# A minibinder for Regulator, mutation by mutation

The target is Regulator.

Target sequence: MTDDAIESRLRSNPFFAGLEPEDLPRLASRATWRTVPANGIVFEHGDRAGSFFLLCEGAIVIEVPAISGPSLEVQRLGPGDVLGWSWLIPPYRWSFQARAEGETALIEFDGEAVREECERDPVFGYRVLKRFSSLMSERLEAARLKMMEEWNPPGFA

Starting binder sequence: SMRIRREELLDKVKDVLGFKSEEEVEEFLSKNFGINFDDDEDNDEEVAEQLSILLRILALIFV

Predicted starting complex, target first:
């Protein structure tokens, strides 16, 4: 698959379509296709978060691996989802493990290169950060709502 | 054992929230989330379940 195919996927995805048309080739030029086999590890907890991803095909399970007993599934991502904002903010580390459930196709962005480009071109950087700030805000609101539901229910002491 | 599971999950919560010691994270969770960390093995399954719920919530933020 080519940079043109990557750019086309970005243009059709609502997260990336919120950027300016000139931003998409810049992101695509810093991205590659990645195929992960079933049960393949995309990243492990504690790994340097030097990338972010667009899930194109398949599914990703976010989990806490266990030494004894089953791994704890904490989140699940499907096609169209953007995976990862930890590349933007120190300490640049993944807090969880990401595993492909079935064969999975990702677009992997070089987060360090993208961050450097944001520094060189603050207008581009503003647009990228605005999009990721919205993602982080959505994640925070979802967490807030889930916390309100879970920590005030019957049966918890 | 369930105590090992509880301890694994607590260590993960400590790491995700950035606490430096088990004592600090236990105090925080006890005070703010009402989790009982007494050394009573009868309590281990409930604590592990509470920590699992918390980790699912934290994963919405940290991924």
């Amino acid at each position: 698959m080519t940079d043109d195919a990557i750019e086309s996927r970005l243009r059709s995805n609502p997260f990336f379509a919120g950027l300016e048309p000139e931003d998409l080739p810049r992101l695509a030029s810093r991205a590659t296709w990645r195929t992960v086999p079933a049960n393949g590890i995309v990243f492990e907890h504690g790994d340097r978060a030097g990338s972010f991803f667009l899930l194109c095909e398949g599914a990703i399970v976010i989990e806490v691996p266990a030494i004894s007993g089953p791994s704890l599934e904490v989140q699940r991502l499907g096609p169209g989802d953007v995976l990862g904002w930890s590349w933007l903010i120190p300490p640049y580390r993944w807090s969880f493990q990401a595993r492909a459930e079935g064969e999975t196709a990702l677009i992997e962005f070089d987060g360090e290169a993208v961050r450097e480009e944001c520094e060189r071109d603050p207008v581009f950087g503003y647009r990228v950060l605005k999009r990721f700030s919205s993602l982080m805000s959505e994640r925070l609101e979802a967490a807030r709502l889930k916390m309100m539901e879970e920590w005030n229910p019957p049966g918890f002491a | 054992s369930m105590r090992i599971r509880r301890e694994e999950l607590l260590d993960k919560v400590k790491d995700v929230l950035g606490f430096k010691s088990e004592e600090e994270v236990e105090e925080f969770l006890s005070k703010n989330f009402g989790i009982n960390f007494d050394d009573d093995e009868d309590n281990d399954e409930e604590v592990a379940e509470q920590l699992s719920i918390l980790l699912r919530i934290l994963a919405l933020i940290f991924v």

Every structure and binding outcome described here is a computational prediction, not a measurement.

## Phe33 to valine

With valine in place of the binder's Phe33, the candidate is predicted to bind about as strongly as the baseline, here the starting design. Phenylalanine in helix 2 rests against the target's Met147 and Trp151, while the shorter valine reaches only Trp151. The Met147 contact thus seems dispensable. The baseline stands.

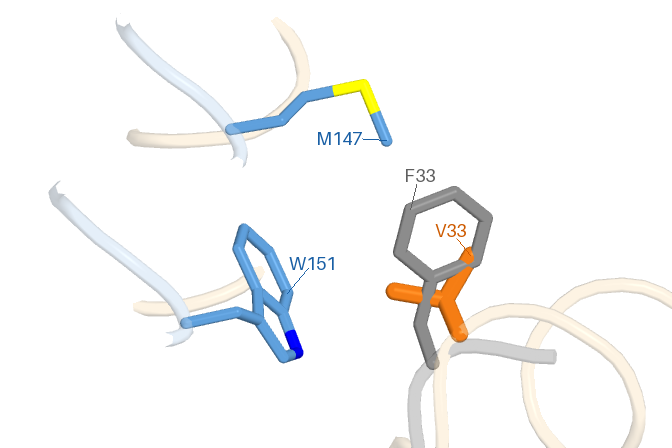
Phe33 to valine near the target's Met147 and Trp151, with the old side chain gray, the new one orange and target residues blue. Each close-up shows one of several predicted models, with close polar atoms joined by dashes; some don't hold up in repeat predictions, and the text doesn't count them.

## Val63 to threonine

Threonine in place of Val63, the binder's last residue, has a roughly neutral predicted effect. Both touch the target's Ile62, but threonine gives up contact with Phe96 and adds side-chain hydrogen bonds to Gln75 and Arg139. The polar gain may offset the lost packing, and valine stays.

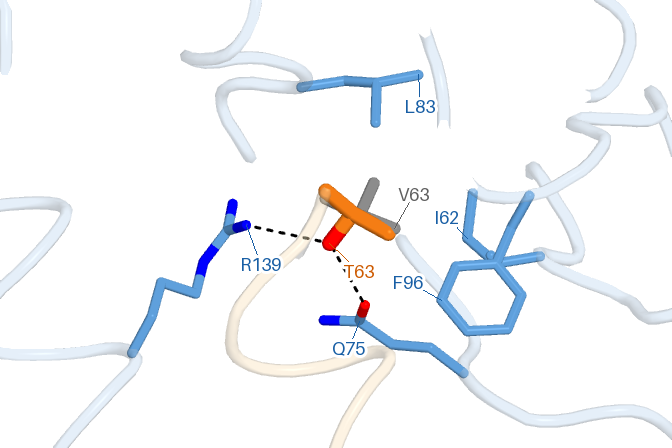
Val63 to threonine, with the target's Ile62, Gln75, Phe96 and Arg139.

## Lys12 to phenylalanine, Phe33 to leucine, Glu46 to phenylalanine

With phenylalanine in place of Lys12, leucine in place of Phe33 and phenylalanine in place of Glu46, predicted binding goes up. Lys12, in helix 1, touches the target's Val64 and Phe96 and hydrogen-bonds to the Ser95 backbone. The ring forfeits that bond but also covers His45 and Pro65, plausibly suiting this largely nonpolar patch. Leu33 keeps only Trp151, and position 46 has no lasting target contact either way. All three mutations enter the baseline, their separate shares unknown.

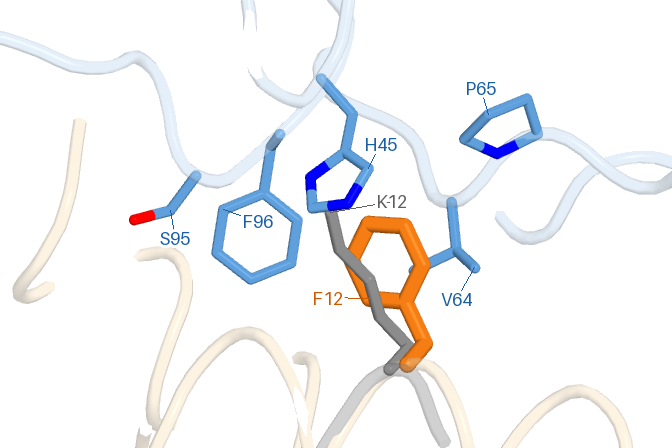
Lys12 to phenylalanine, with the target's His45, Val64, Pro65, Ser95 and Phe96.

## Gln50 to glycine

Glycine in place of Gln50 is judged far worse for predicted binding. Glutamine only grazes the target's Trp151 and Pro153, and glycine grazes Trp151 alone; the binder's Leu55 also loses the target's Leu72. These changes hardly explain so large a drop, though flexible glycine may destabilize helix 3. Gln50 stays.

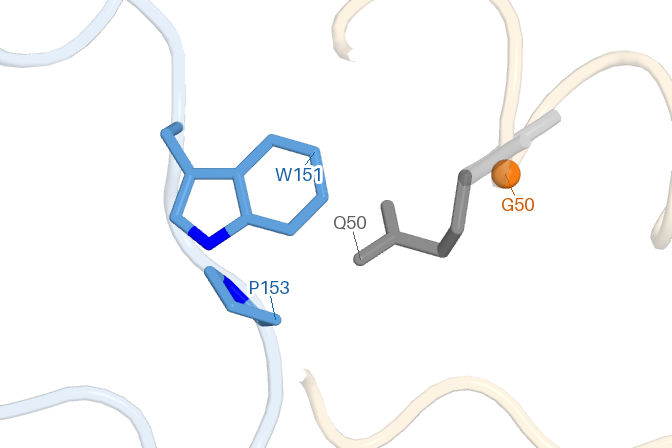
Gln50 to glycine, with the target's Trp151 and Pro153.

## Ala59 to glycine

For glycine in place of Ala59, the predicted change in binding is an increase. Alanine's methyl group meets the target's Val74 and Phe96, whereas glycine makes a backbone hydrogen bond to Gln75. Contacts also shift in helix 1 and at the binder's tip. Removing the methyl may let helix 3 settle closer to the target strand. Gly59 joins the baseline.

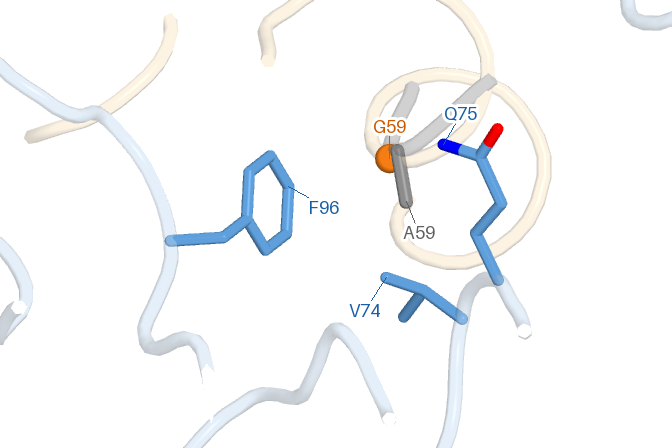
Ala59 to glycine, with the target's Val74, Gln75 and Phe96.

## Ile53 to valine, Gly59 to leucine

The model suggests that valine in place of Ile53, with leucine in place of Gly59, severely hinders recognition. In the baseline, Ile53 touches the target's Glu150 and Trp151, and Gly59 bonds to Gln75. The candidate has no reliable bound structure. Crowding by leucine would fit the preference for glycine over alanine, but valine may contribute. Neither is kept.

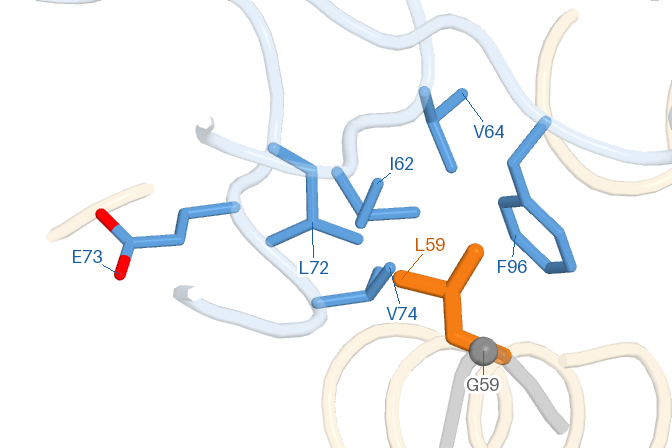
Gly59 to leucine, laid onto the earlier design's pose, with the target's Val64, Leu72, Val74 and Phe96.

## Phe12 to leucine, Leu55 to phenylalanine

With leucine in place of Phe12 and phenylalanine in place of Leu55, the candidate is expected to bind far less strongly. The original residues share the target's Val64 and Phe96, and Leu55, in helix 3, also touches Leu72. No dependable arrangement emerges after the exchange, suggesting that shape matters here beyond hydrophobicity. The baseline holds.

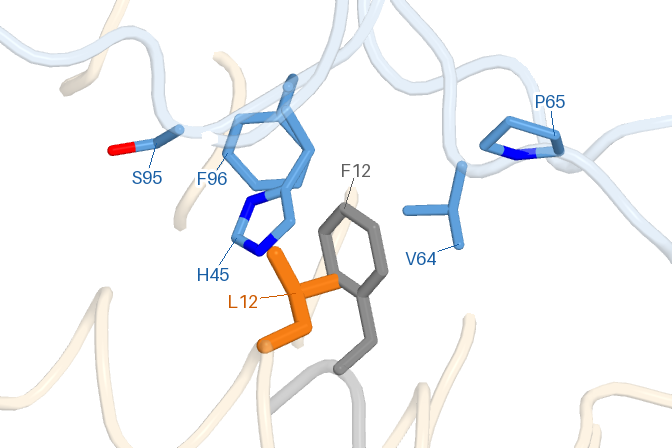
Phe12 to leucine, with the target's His45, Val64, Pro65 and Phe96.

## Ile53 to arginine, Val63 to methionine

Arginine in place of Ile53, with methionine in place of Val63, has a favorable predicted effect. Arg53 keeps the target's Trp151 but loses Glu150. Valine's side chain by now touches only Ile62; the longer methionine also reaches Gln75, Leu77 and Arg139, and its backbone bonds move from Trp85 and Ser86 to Gly84 and Arg139. Fuller occupation of this pocket may explain the gain, though neither mutation is isolated. Both are carried forward.

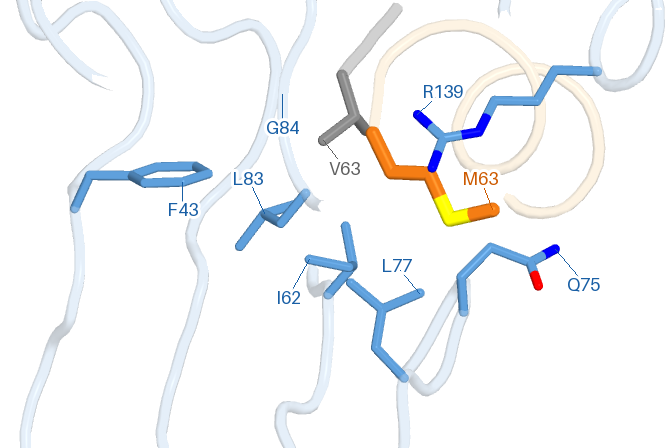
Val63 to methionine, with the target's Ile62, Gln75, Leu77, Gly84 and Arg139.

## Phe12 to glutamine, Leu55 to tyrosine

With glutamine in place of Phe12 and tyrosine in place of Leu55, predicted binding falls sharply. Polar glutamine merely brushes the target's Pro65, abandoning His45, Val64 and Phe96. Tyrosine retains Val64 and Phe96 but loses Leu72. Both changes probably weaken the same hydrophobic cluster, and both are dropped.

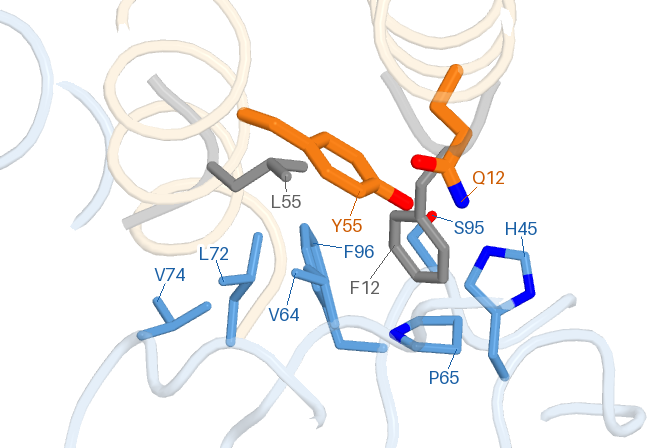
Leu55 to tyrosine and Phe12 to glutamine, with the target's His45, Val64, Pro65, Leu72 and Phe96.

## Asp15 to leucine, Arg56 to glutamine, Phe62 to valine

Leucine in place of Asp15, glutamine in place of Arg56 and valine in place of Phe62 are together judged worse for predicted binding. Position 15 stays at the fringe of the target's His45. Gln56 keeps Val74, exchanging a backbone bond to Gln75 for a side-chain bond to the Glu73 backbone. Val62 retains Ser95 but loses Trp85 and Phe96, and that missing aromatic packing is a plausible cost. The baseline is unchanged.

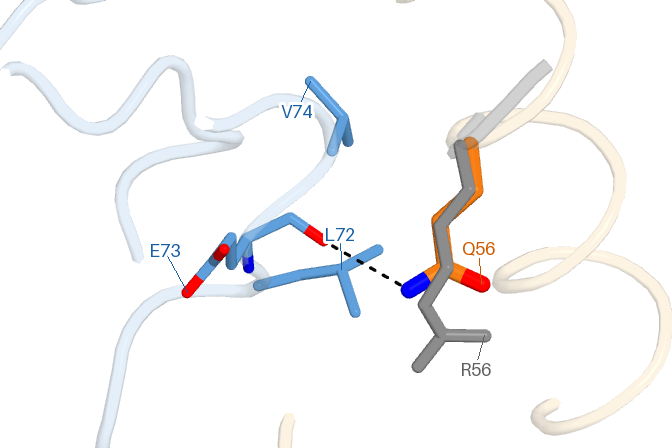
Arg56 to glutamine, with the target's Leu72, Glu73 and Val74.

## Phe12 to tryptophan, Val16 to leucine, Arg56 to isoleucine

For tryptophan in place of Phe12, leucine in place of Val16 and isoleucine in place of Arg56, the computed change in binding is a large decrease. Trp12 keeps phenylalanine's partners, Leu16 adds the target's Phe96 to Ser95, and Ile56 trades Val74 and Gln75 for Leu72 and Lys146. The binder's Leu55, Leu58 and Phe62 each lose a contact, so added bulk may be displacing helix 3. None is adopted.

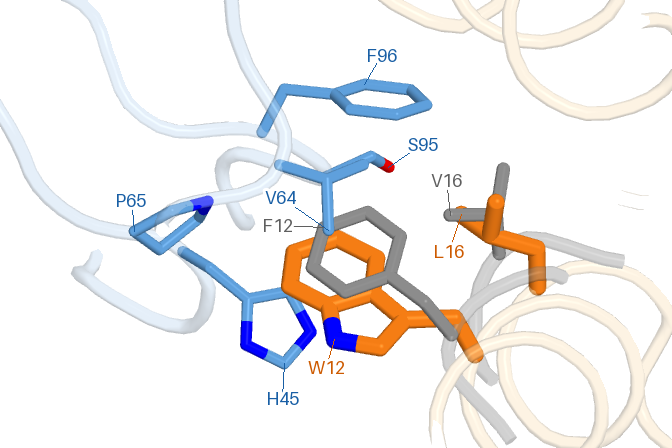
Phe12 to tryptophan and Val16 to leucine, with the target's His45, Val64, Pro65, Ser95 and Phe96.

## Val16 to alanine, Arg53 to tryptophan

The model suggests that alanine in place of Val16, with tryptophan in place of Arg53, greatly hinders recognition. Alanine scarcely reaches the target's Ser95, which valine contacts. Trp53 adds Met147 to Trp151, but the binder's Leu54 loses Trp151 and Phe12 loses Phe96. One new contact seems to come at the expense of the wider fit. The baseline remains.

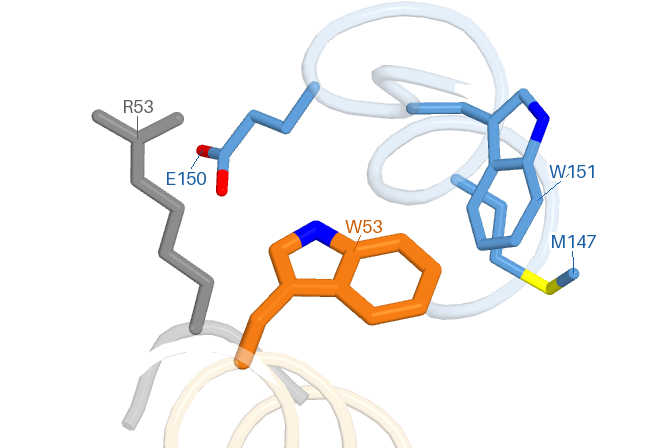
Arg53 to tryptophan, with the target's Met147, Glu150 and Trp151.

## Val16 to serine, Leu54 to phenylalanine, Phe62 to histidine

With serine in place of Val16, phenylalanine in place of Leu54 and histidine in place of Phe62, the candidate is predicted to bind less strongly. Phe54 preserves leucine's contact with the target's Trp151. Ser16 loosens its hold on Ser95, and His62 only skims Trp85, Ser95 and Phe96. These smaller, more polar residues probably pack less well. The set is discarded.

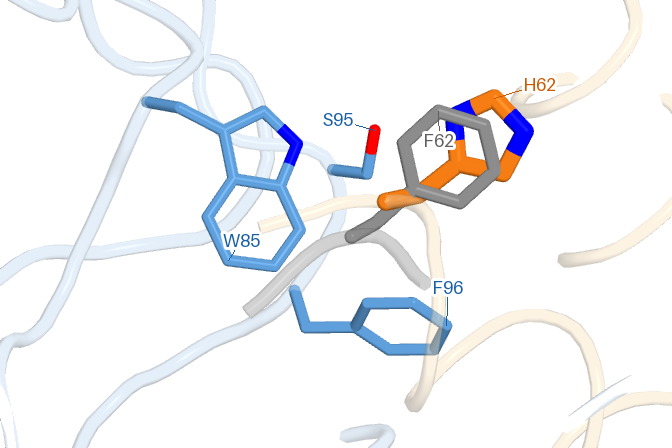
Phe62 to histidine, with the target's Trp85, Ser95 and Phe96.

## Val16 to alanine, Leu54 to threonine, Leu60 to isoleucine

Alanine in place of Val16, threonine in place of Leu54 and isoleucine in place of Leu60 have an unfavorable predicted effect. Ile60 keeps the target's Gln75, Ala142, Ala143 and Lys146 and adds Arg139. However, Ala16 and Thr54 retreat from Ser95 and Trp151 respectively, which may outweigh that addition. The baseline stands.

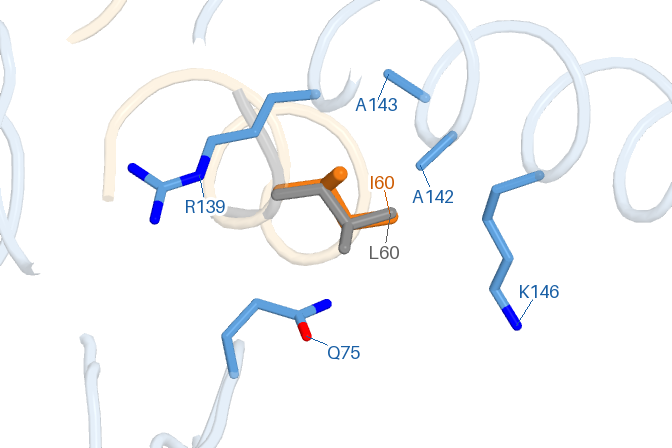
Leu60 to isoleucine, with the target's Gln75, Arg139, Ala142, Ala143 and Lys146.

## Leu54 to phenylalanine, Met63 to histidine

With phenylalanine in place of Leu54 and histidine in place of Met63, predicted binding rises. Phe54 again meets the target's Trp151. Histidine retains all of methionine's contacts and adds a side-chain hydrogen bond to Arg139, apparently suiting a pocket with both polar and nonpolar walls. Either mutation could be responsible, and both enter the baseline.

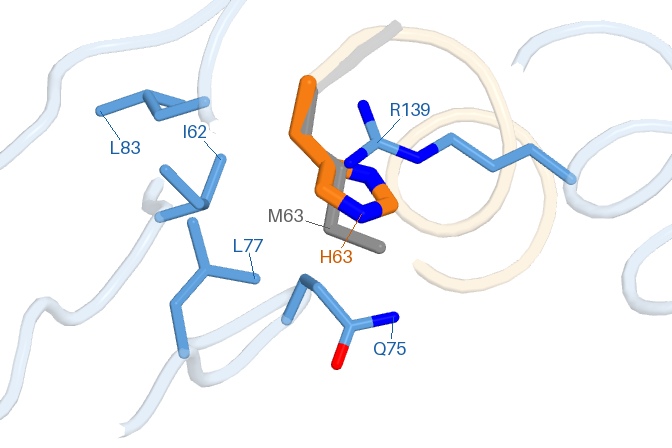
Met63 to histidine, with the target's Ile62, Gln75, Leu77 and Arg139.

## Glu8 to histidine, His63 to threonine

Histidine in place of Glu8, with threonine in place of His63, is judged worse for predicted binding. His8 loses glutamate's hydrogen bonds to the target's Ser68, although it gains Val64 and a bond to the Pro65 backbone. Thr63 keeps the hydrogen bonds but no longer nestles against Gln75, Leu77 or Arg139. Since threonine earlier only matched valine, it may underfill the pocket. Neither is kept.

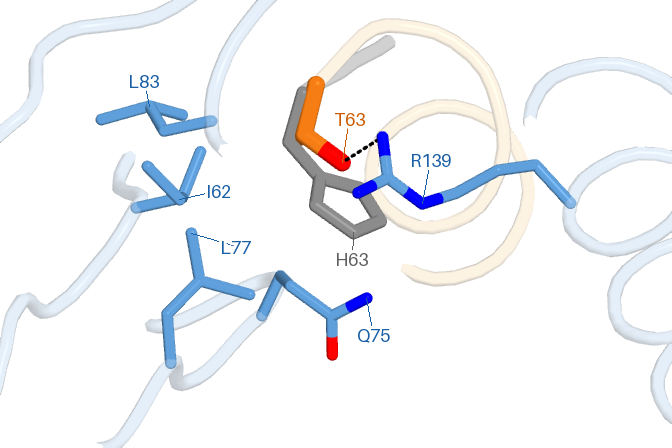
His63 to threonine, with the target's Ile62, Gln75, Leu77 and Arg139.

## What the predictions favor

The best design carries Phe12, Leu33, Phe46, Arg53, Phe54, Gly59 and His63. It is predicted to bind far better than the start, with a confidently modelled interface.

Final binder sequence: SMRIRREELLDFVKDVLGFKSEEEVEEFLSKNLGINFDDDEDNDEFVAEQLSRFLRILGLIFH

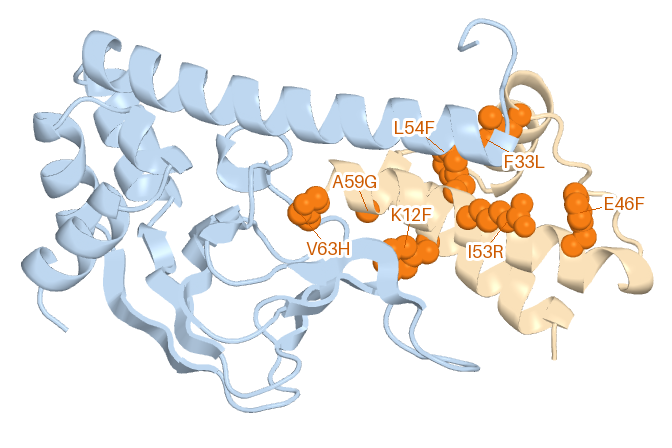
The final complex, with the target pale blue, the binder pale orange and side chains that differ from the start as orange spheres.

The predictions favor closely fitted hydrophobic groups around the target's Val64 and Phe96, supplied by the binder's Phe12, Leu55, Leu58 and Phe62. Binder residues Leu33, Gln50, Arg53 and Phe54 gather around the target's Trp151, while Ile57, Leu60 and Ile61 lie against the helix bearing Ala143. Binder position 59 does best without a side chain, and position 63 with one that fills its pocket and bonds to the target's Arg139. The binder's Arg5 and Glu8 add hydrogen bonds to the target loop containing Ser68 and Pro70.

The predictions disfavor glycine at binder position 50. Less certainly, because these mutations come in groups, they argue against replacing Phe12, Val16, Arg56 or Phe62, against aromatic rings at 53 or 55, and against bulk at 59.